How a nanobody settles on a winged-helix domain: questions about its side chains

How does the starting design sit on its target? The target is an OmpR/PhoB-type domain-containing protein from Streptomyces, and domains of this family typically bind DNA. The binder is a nanobody, a single antibody domain whose three loops, CDR1 to CDR3, usually do most of the gripping. Every structure and every outcome described here comes from computation, and nothing has been measured in a laboratory. Residues are numbered simply in order along each chain, not by an antibody scheme.

The target sequence is: MLVARLRALARRAAAVAPPVLAGSDLSLDVAGRVCRRAGARVELTPREFAVLELLARRAGQAVSKTDLLYHAWPDEAVDPNLVEAHVSALRKKVDAAFHRKSLQTVRGIGYRLVDDRERD

The starting nanobody sequence is: QVQLVESGGGLVQPGGSLRLSCAASGSISSLDVVGWYRQAPGEQRESVASMPSPDIPDYADSVKGRFTISRDNAKNTVALQMNSLKPEDTAVYYCHAVIKRGDRYVQYWGQGTQVTVSS

This is the structural model for those sequences.
């Protein structure tokens, strides 16, 4: 009961989260469910948006595949490979299409979103 | 130049079926991420079905169990089998694909095909 309530509160907080990264050209309008990279709208499925949203709320931090699965597929018993498939699609849509590498794999843990321009 | 061309739309009664098809025109090696979106008048475009990877489909909740996305990589086509159609499925349906062009991934949209579900 308490764990489920805490997760519900976290989901509501994520829904009103501010833009992803200061100075970044990647932005998420959580209320409108709109993603932009370099000023261009990027069409994401609801699951892709949910995955990116959690990574954005925890920008710079590694987020486990389990946390991503629970966030994007709440109340569903689904194959963990869905996370890998959706991160792969996100990389193609928001990174590779723009010659960026902001979505990182953190070996043994999960994934992380960074502002890849600041790392230079 | 690459274009996506949808076909298979039309008028159908509630409970009926349609099969949409999408083909890439031009010379390309293969489609990558593929999907179908729809937009009803006065509404935002929404995802209907996608394949974020070749063997893993994902569906909007409103169409699960009724719609099936498939792809034929040899012909560079994507299809959407739509069964048990409802008036709420009335929309323009758009094909979307991410295609690798050299060392880049480029997103393409079709121009849309009308699906109307009405008695």
């Amino acid at each position: 009961m308490l764990v489920a309530r805490l997760r519900a509160l976290a989901r509501r907080a994520a829904a009103v989260a501010p833009p992803v990264l200061a100075g970044s050209d990647l932005s998420l309008d959580v209320a409108g469910r709109v993603c932009r990279r370099a000023g261009a709208r990027v069409e994401l499925t609801p699951r892709e948006f949910a995955v990116l949203e959690l990574l954005a709320r925890r920008a710079g931090q590694a987020v486990s595949k389990t946390d991503l699965l629970y966030h994007a597929w709440p109340d569903e018993a689904v194959d963990p490979n869905l996370v890998e498939a959706h991160v792969s699609a996100l990389r193609k849509k928001v990174d590779a299409a723009f010659h960026r590498k902001s979505l990182q794999t953190v070996r043994g843990i999960g994934y992380r979103l960074v502002d890849d321009r600041e790392r230079d | 130049q690459v274009q996506l061309v949808e076909s298979g739309g039309g008028l159908v009664q509630p409970g009926g079926s349609l099969r949409l098809s999408c083909a890439a025109s031009g010379s390309i090696s293969s489609l990558d991420v593929v999907g179908w979106y729809r937009q009803a008048p006065g509404e935002q475009r929404e995802s209907v079905a996608s394949m974020p990877s070749p063997d893993i489909p994902d569906y909007a909740d409103s169409v699960k169990g009724r719609f099936t996305i498939s792809r034929d990589n040899a012909k560079n086509t994507v299809a959407l089998q739509m069964n048990s159609l409802k008036p709420e499925d009335t929309a323009v349906y758009y094909c979307h694909a991410v295609i690798k062009r050299g060392d880049r991934y480029v997103q393409y949209w079709g121009q849309g095909t009308q699906v109307t579900v009405s008695s």

The nanobody lies mainly against a helical stretch of the target that runs from Leu82 to Ala97, and against the loop from Arg41 to Thr45. From CDR1, binder Asp32 forms a salt bridge with target Lys92, and binder Val33 rests on target Ala89. From CDR2, binder Pro52 and Ile56 cover target Ala85, while binder Asp58 hydrogen-bonds to target His86. From CDR3, binder Val98 lies on target Lys93, Arg104 on His99, and Tyr105 on Lys92 and Ala96. Framework residues help too: binder Tyr37 and Trp109 meet target Glu43, and binder Asp61 pairs with target Arg47. This design is the first parent sequence.

What happens when CDR3 takes two mutations, Asp103 to Lys and Tyr105 to Ser? In the parent sequence, binder Asp103 only grazes target His99, while Tyr105 covers target Lys92 and Ala96. The mutant is inferior by the score, so the parent sequence stays. The model gives no reliable placement for it, so new contacts cannot be read. Serine is small and not aromatic, so lost coverage at 105 may contribute, but the two mutations cannot be separated.

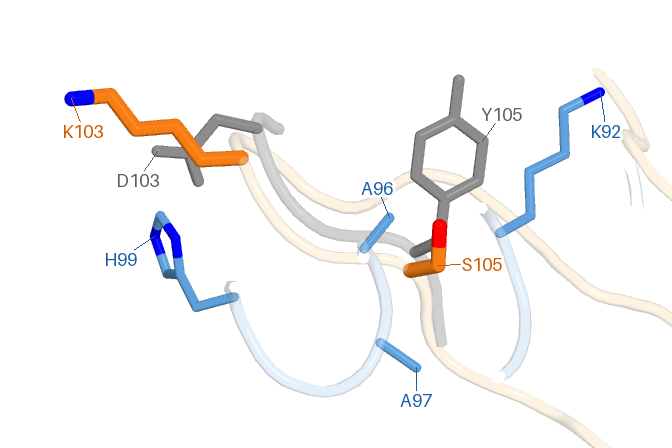
Close-up of Tyr105 to Ser and Asp103 to Lys, with the old side chains gray, the new ones orange, and target residues Lys92, Ala96, Ala97 and His99 blue. Throughout, dashed lines are the polar contacts of just the one model drawn; some don't hold up in repeat predictions, and the text doesn't count them.

Can position 105 take a larger aromatic ring while CDR2 becomes more polar? This mutant combines Ile56 to Gln with Tyr105 to Trp. Binder Ile56 rests on target Asn81 and Ala85, and Tyr105 on Lys92 and Ala96. The mutant underperforms in silico by a wide margin, and the parent sequence is kept. Again no dependable pose emerges. Polar glutamine is probably a poorer match than isoleucine for the alanine surface, though the tryptophan could also share the blame.

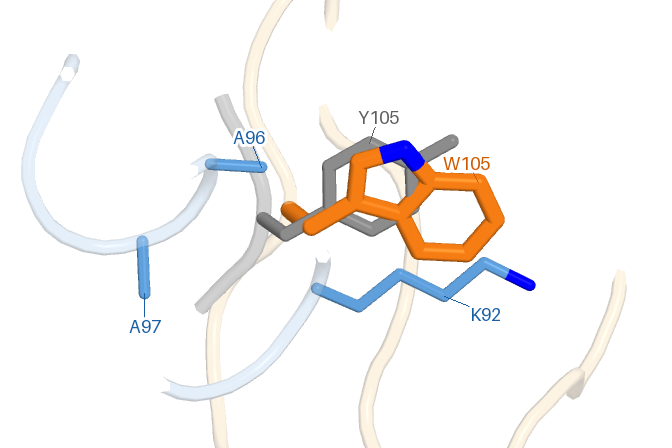
Close-up of Tyr105 to Trp beside target residues Lys92, Ala96 and Ala97.

How much side chain does position 98 need? Here Val98 to Ala is paired with Asp103 to Asn. Binder Val98 lies on target Lys93, and Asp103 makes only its glancing contact with His99. The modelled interface deteriorates badly, and the parent sequence does not change. The binding mode is too uncertain to list contacts. Alanine offers less surface to cover the lysine, which may matter, but the mutation at 103 is an equally open suspect.

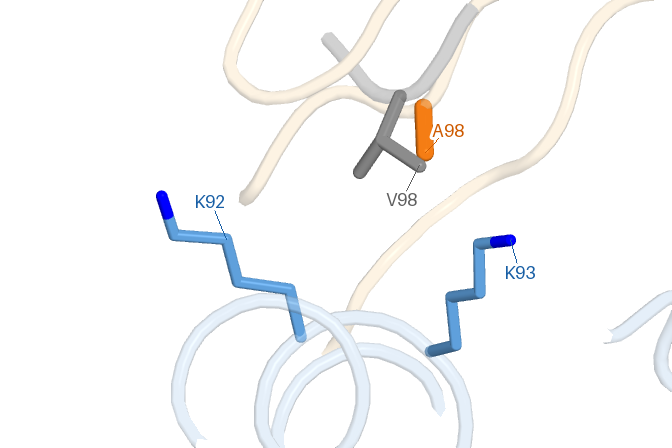
Close-up of Val98 to Ala, laid onto the earlier design's pose, near target residues Lys92 and Lys93.

Does the acid at position 58 have to be an acid? The mutant carries Asp58 to Asn and Gln107 to Gly. Binder Asp58 hydrogen-bonds to target His86 and rests against it; Gln107 lightly brushes target Val42, Glu43 and Lys93. The result is far inferior by the score, and the parent sequence remains in place. No trustworthy pose is available. Asparagine is similar in size but has no negative charge, a plausible loss beside histidine, while glycine removes the side chain at 107 altogether.

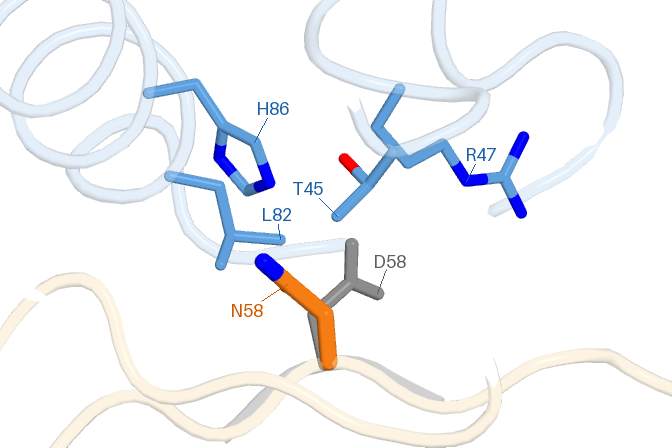
Close-up of Asp58 to Asn, laid onto the earlier design's pose, near target residues Thr45, Arg47, Leu82 and His86.

What if the charge at 58 is kept on a longer side chain? Asp58 to Glu is tried together with Arg104 to Ala; binder Arg104 rests on target His99. This mutant underperforms the parent sequence in silico, which is therefore retained. Glu58 still hydrogen-bonds to target His86 and now also reaches Arg47, but Ala104 finds no lasting contact. The whole pose shifts, and binder Pro52 and Val98 lose their hold on His86 and Lys93. The longer acid may fit less well, so charge alone does not seem to be enough.

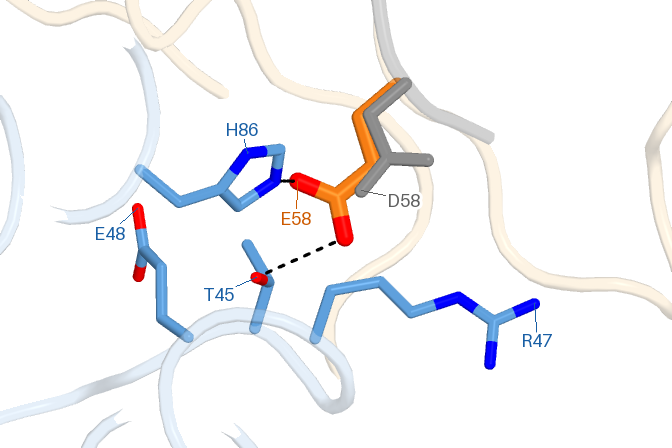
Close-up of Asp58 to Glu with target residues Thr45, Arg47, Glu48 and His86.

Do residues that hardly touch the target matter? This mutant changes Ser50 to Gly and Asp103 to Asn. Binder Ser50 just brushes target Thr45, and Asp103 just brushes His99. The modelled interface deteriorates sharply, and the parent sequence carries on. The model does not settle on a pose, and contacts this faint do not explain so large a drop.

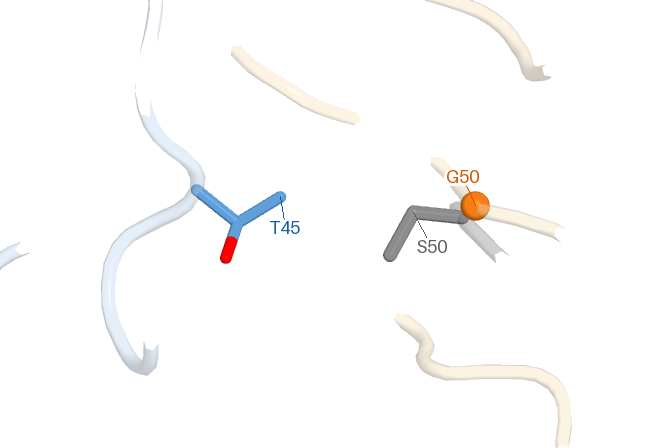
Close-up of Ser50 to Gly, laid onto the earlier design's pose, near target residue Thr45.

Can Arg104 be trimmed while Tyr105 grows? The mutations are Arg104 to Ser and Tyr105 to Trp, which alter the contacts with target His99 and with Lys92 and Ala96. By the score, the mutant is practically level with the parent sequence, which keeps its place. Ser104 has no steady partner, yet Trp105 covers the same Lys92 and Ala96 as the tyrosine did. Both rings are aromatic and broad, which probably explains the shared contacts.

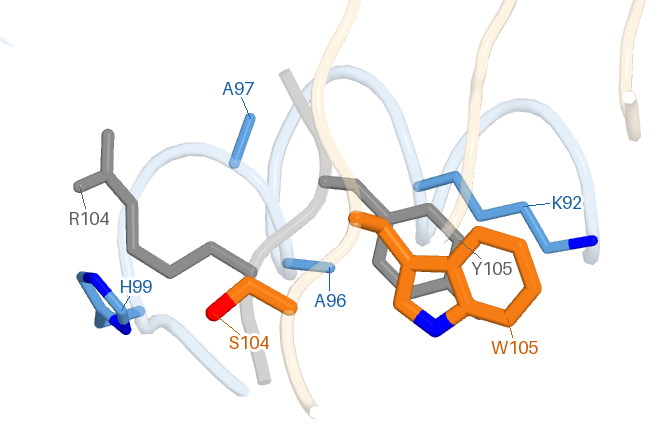
Close-up of Tyr105 to Trp and Arg104 to Ser with target residues Lys92, Ala96, Ala97 and His99.

Will polar side chains serve at positions 33 and 105? The mutant has Val33 to Gln and Tyr105 to Thr. Binder Val33 rests on target Ala89, and Tyr105 on Lys92 and Ala96. It is far inferior by the score, so the parent sequence stands. No pose can be trusted. Glutamine is a polar replacement facing an alanine, and threonine lacks an aromatic ring; either change could weaken the modelled fit.

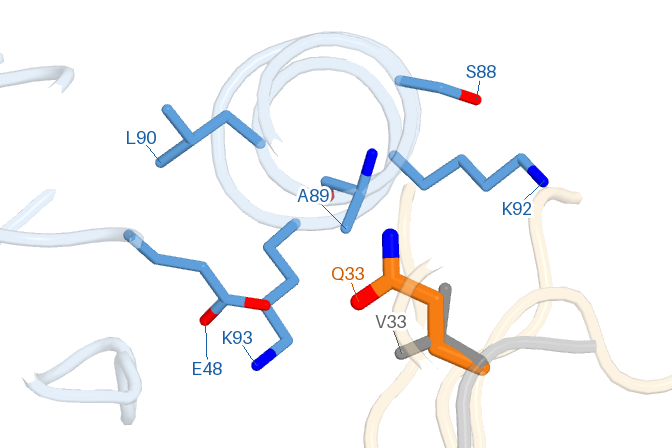
Close-up of Val33 to Gln, laid onto the earlier design's pose, near target residues Glu48, Ser88, Ala89, Leu90, Lys92 and Lys93.

What if position 104 has no side chain to speak of? Arg104 to Gly is joined by Pro57 to Leu. Binder Arg104 rests on target His99, while Pro57 has no lasting contact. This mutant outperforms the parent sequence in silico and becomes the new parent sequence. Gly104 merely skims target Ala96 and His99, Leu57 touches nothing steadily, and binder Tyr37 gains a hydrogen bond to target Lys93. Removing a positive charge near a lysine-bearing helix may help, but the effect of Leu57 is not isolated.

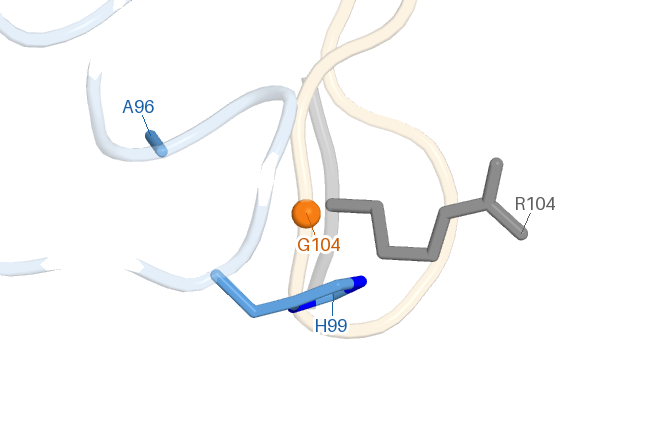
Close-up of Arg104 to Gly with target residues Ala96 and His99.

Can CDR1 be reshaped with Leu31 to Asn and Val33 to Ile? Binder Leu31 has no steady partner, and Val33 rests on target Ala89. The mutant is superior by the score, and it now serves as the parent sequence. The backbone of Asn31 hydrogen-bonds to target Lys92, and Ile33 spreads over Ala89, Lys92 and Lys93. Binder Asp58 gains a hydrogen bond to target Thr45, while Asp32 loses its salt bridge and packing with Lys92, and Tyr37 its bond to Lys93. Isoleucine's larger greasy surface is a likely contributor, though the pair was tested together.

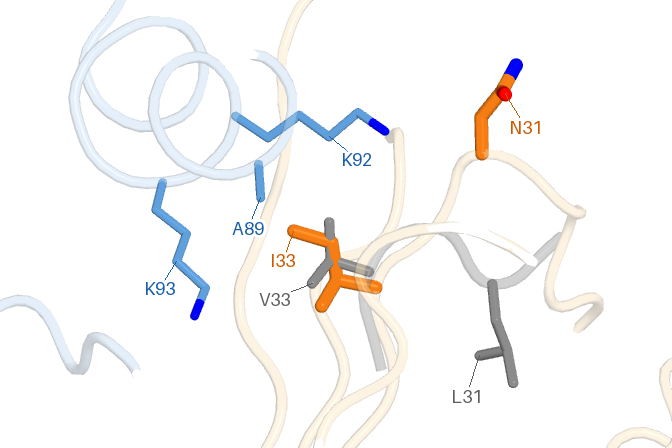
Close-up of Val33 to Ile and Leu31 to Asn with target residues Ala89, Lys92 and Lys93.

Does arginine deserve a second chance at 104? Gly104 to Arg is combined with Tyr105 to Trp. Binder Gly104 only skims target Ala96 and His99, and Tyr105 covers Lys92 and Ala96. The mutant underperforms in silico, leaving the parent sequence as it was. Yet Arg104 hydrogen-bonds to target His99 and rests on it, and Trp105 keeps the tyrosine's contacts. The extra positive charge near target lysines may cost more than the added contact brings.

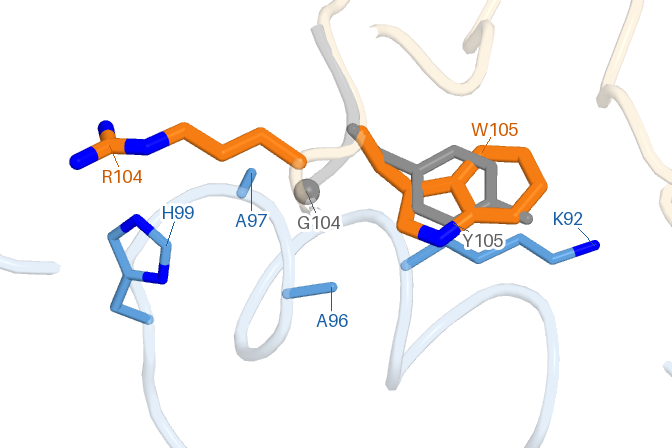
Close-up of Tyr105 to Trp and Gly104 to Arg with target residues Lys92, Ala96, Ala97 and His99.

And if that arginine comes with a ring in CDR1? The mutations are Asn31 to Phe and Gly104 to Arg. The backbone of binder Asn31 bonds to target Lys92; Gly104 barely meets Ala96 and His99. The modelled interface deteriorates greatly, and the parent sequence is unchanged. Arg104 again bonds to His99, and binder Asp32 regains its salt bridge with Lys92. But Phe31 has no steady contact, and Asp58 drops its bond to Thr45. A greasy ring without a partner is probably a poor exchange.

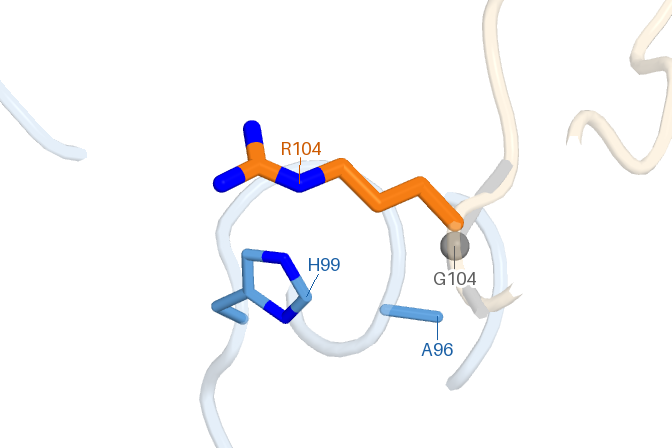
Close-up of Gly104 to Arg with target residues Ala96 and His99.

Would tryptophan do better at 31, with a slightly larger residue at 98? Asn31 to Trp is paired with Val98 to Ile. Binder Asn31 holds target Lys92 through its backbone, and Val98 lies on Lys93. The mutant is inferior by a large margin on the score, and the parent sequence remains. Ile98 still covers Lys93 and the Asp32 salt bridge to Lys92 returns, but Trp31 finds no steady partner and Ile33 no longer rests on Lys93. As with phenylalanine, a large unpaired ring may be the burden.

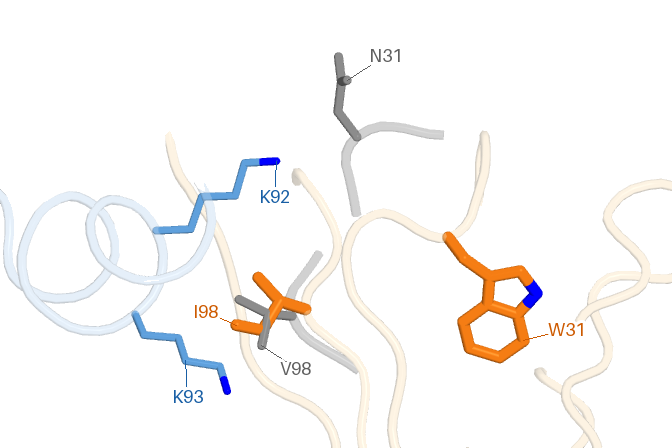
Close-up of Val98 to Ile and Asn31 to Trp with target residues Lys92 and Lys93.

Can CDR2 and CDR3 change together, through Pro52 to Leu and Gln107 to His? Binder Pro52 lightly touches target Ala85, His86, Ala89 and Lys92, and Gln107 lightly touches Val42 and Lys93. The modelled interface improves, and this mutant becomes the parent sequence. Leu52 rests firmly on His86 and Ala89. His107 hydrogen-bonds to the backbone of Lys93 and packs against that residue. Binder Tyr37 gains bonds to Lys93 and to the backbone of Glu43, which Arg45 now also covers. Leucine's greasy surface suits the alanine, but neither mutation can claim the gain alone.

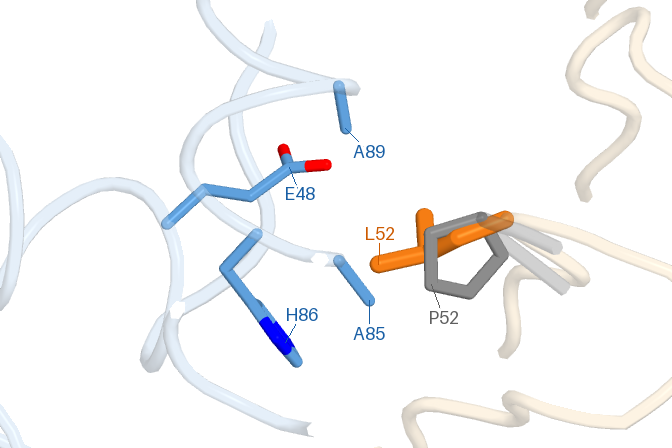
Close-up of Pro52 to Leu with target residues Glu48, Ala85, His86 and Ala89.

Could a tyrosine at 33 and an acid at 107 exploit the target's lysines? The mutant carries Ile33 to Tyr and His107 to Glu. Binder Ile33 covers target Ala89, Lys92 and Lys93, and His107 bonds to and rests on Lys93. It underperforms heavily in silico, so the parent sequence is kept. Tyr33 does bond to Glu48 and Lys93, and Leu52 gains Ala85. However, Glu107 has no steady contact, Asp58 lets go of Thr45, and Val98 leaves Lys93. The bulkier tyrosine may disturb its neighbors, outweighing its new bonds.

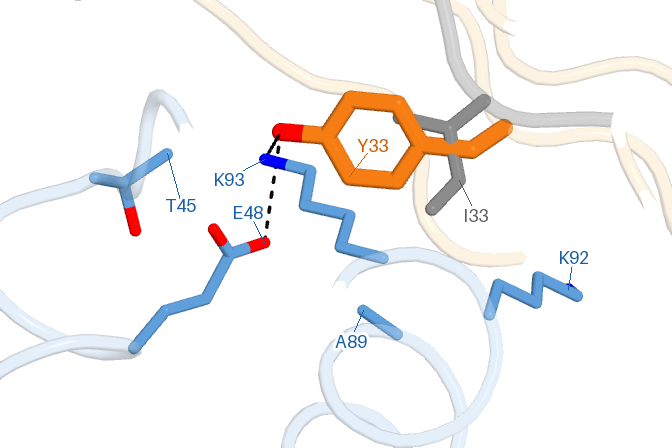
Close-up of Ile33 to Tyr with target residues Thr45, Glu48, Ala89, Lys92 and Lys93.

What if an acid is added at 31 and one removed at 58? The mutations are Asn31 to Asp and Asp58 to Asn. The backbone of binder Asn31 bonds to target Lys92, while Asp58 bonds to Thr45 and His86 and rests on Thr45 and Arg47. The mutant is far inferior by the score, and the parent sequence holds. Asp31 keeps the backbone bond, but the binder adopts a different pose, in which Asn58 only skims Arg41, Val42, Lys93, Ala97 and Phe98. Losing the negative charge near Arg47 is a plausible part of the cause.

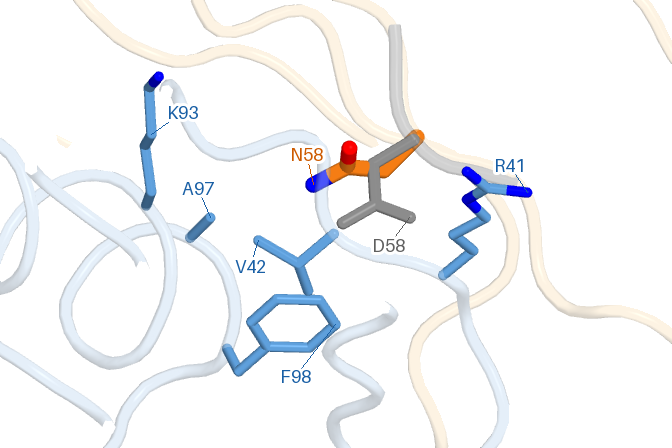
Close-up of Asp58 to Asn, with the old binder laid onto the new pose, near target residues Arg41, Val42, Lys93, Ala97 and Phe98.

Can the histidine and tyrosine of CDR3 trade places? This mutant has Tyr105 to His and His107 to Tyr. Binder Tyr105 covers target Lys92, Ala96 and Ala97, and His107 bonds to and rests on Lys93. The modelled interface deteriorates severely, and the parent sequence stays. No reliable pose shows what replaces those contacts. Having the same two side chains in swapped positions is evidently not equivalent; histidine's smaller ring may cover less at 105.

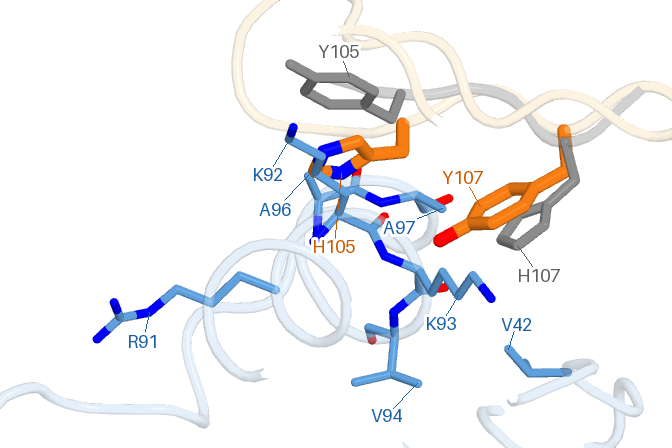
Close-up of His107 to Tyr and Tyr105 to His, laid onto the earlier design's pose, near target residues Val42, Arg91, Lys92, Lys93, Val94, Ala96 and Ala97.

Would two tyrosines, at 98 and 107, grip the lysines better? The mutations are Val98 to Tyr and His107 to Tyr. Binder Val98 rests on target Lys92 and Lys93, and His107 bonds to and rests on Lys93. The mutant falls far behind in silico, and the parent sequence is retained. Tyr98 keeps only Lys93, and Tyr107 turns to Glu43. Binder Tyr37 loses its bond to Lys93, and Arg45 its packing on Glu43. The added bulk probably crowds out established contacts.

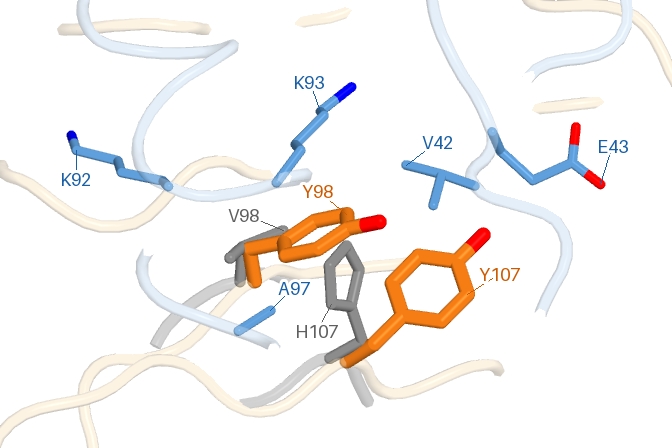
Close-up of Val98 to Tyr and His107 to Tyr with target residues Val42, Glu43, Lys92, Lys93 and Ala97.

Is there room for larger side chains at 50 and 104? The mutant combines Ser50 to Arg with Gly104 to Leu. Binder Ser50 brushes target Thr45, and Gly104 brushes Ala96. It is far inferior by the score, and the parent sequence again stands. No placement is dependable. Both residues are much larger than those they replace, and Arg50 adds positive charge, so crowding or repulsion is possible but unproven.

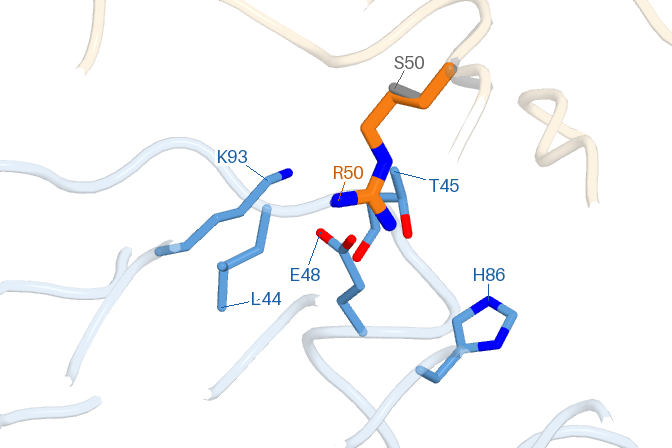
Close-up of Ser50 to Arg, laid onto the earlier design's pose, near target residues Leu44, Thr45, Glu48, His86 and Lys93.

Which design stands at the end? It is the parent sequence that carries Asn31, Ile33, Leu52, Leu57, Gly104 and His107, and it is far superior to the starting design by the score, with a confidently modelled interface.

The final nanobody sequence is: QVQLVESGGGLVQPGGSLRLSCAASGSISSNDIVGWYRQAPGEQRESVASMLSPDILDYADSVKGRFTISRDNAKNTVALQMNSLKPEDTAVYYCHAVIKRGDGYVHYWGQGTQVTVSS

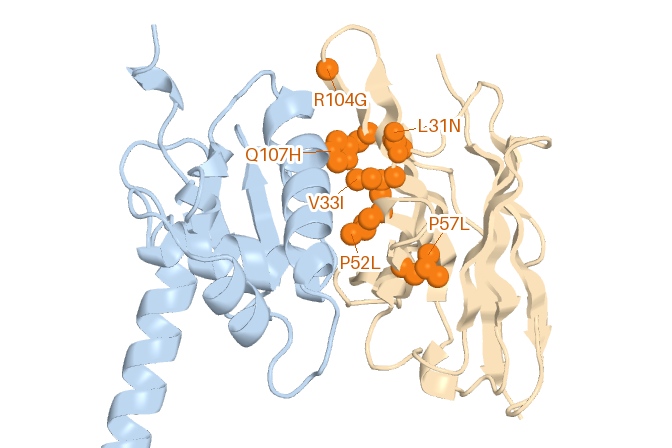
The whole final complex, with the target pale blue, the binder pale orange, and the side chains that differ from the start shown as orange spheres.

So what does this target want from a binder? The predictions favor compact, greasy side chains against the helix: isoleucine at 33, leucine at 52, isoleucine at 56 and valine at 98. At 105 they favor a broad aromatic residue; tyrosine is kept, and tryptophan can make the same contacts without a gain. Aspartate at 58 looks valuable near Thr45, Arg47 and His86, since neither asparagine nor glutamate appears in a better mutant. Histidine at 107 suits Lys93, and asparagine at 31 works through its backbone.

What is best avoided? The predictions speak against large rings at 31, polar glutamine at 33 or 56, and added positive charge near the target's lysines, as with arginine at 104. Glycine at 104 belongs to the best design, even though arginine there makes more contact, so more contacts do not always mean a better prediction. Ser50 and Asp103 are safest left alone, for reasons the contacts do not reveal. Every mutant here carried two mutations, so these lessons are leads to test one position at a time.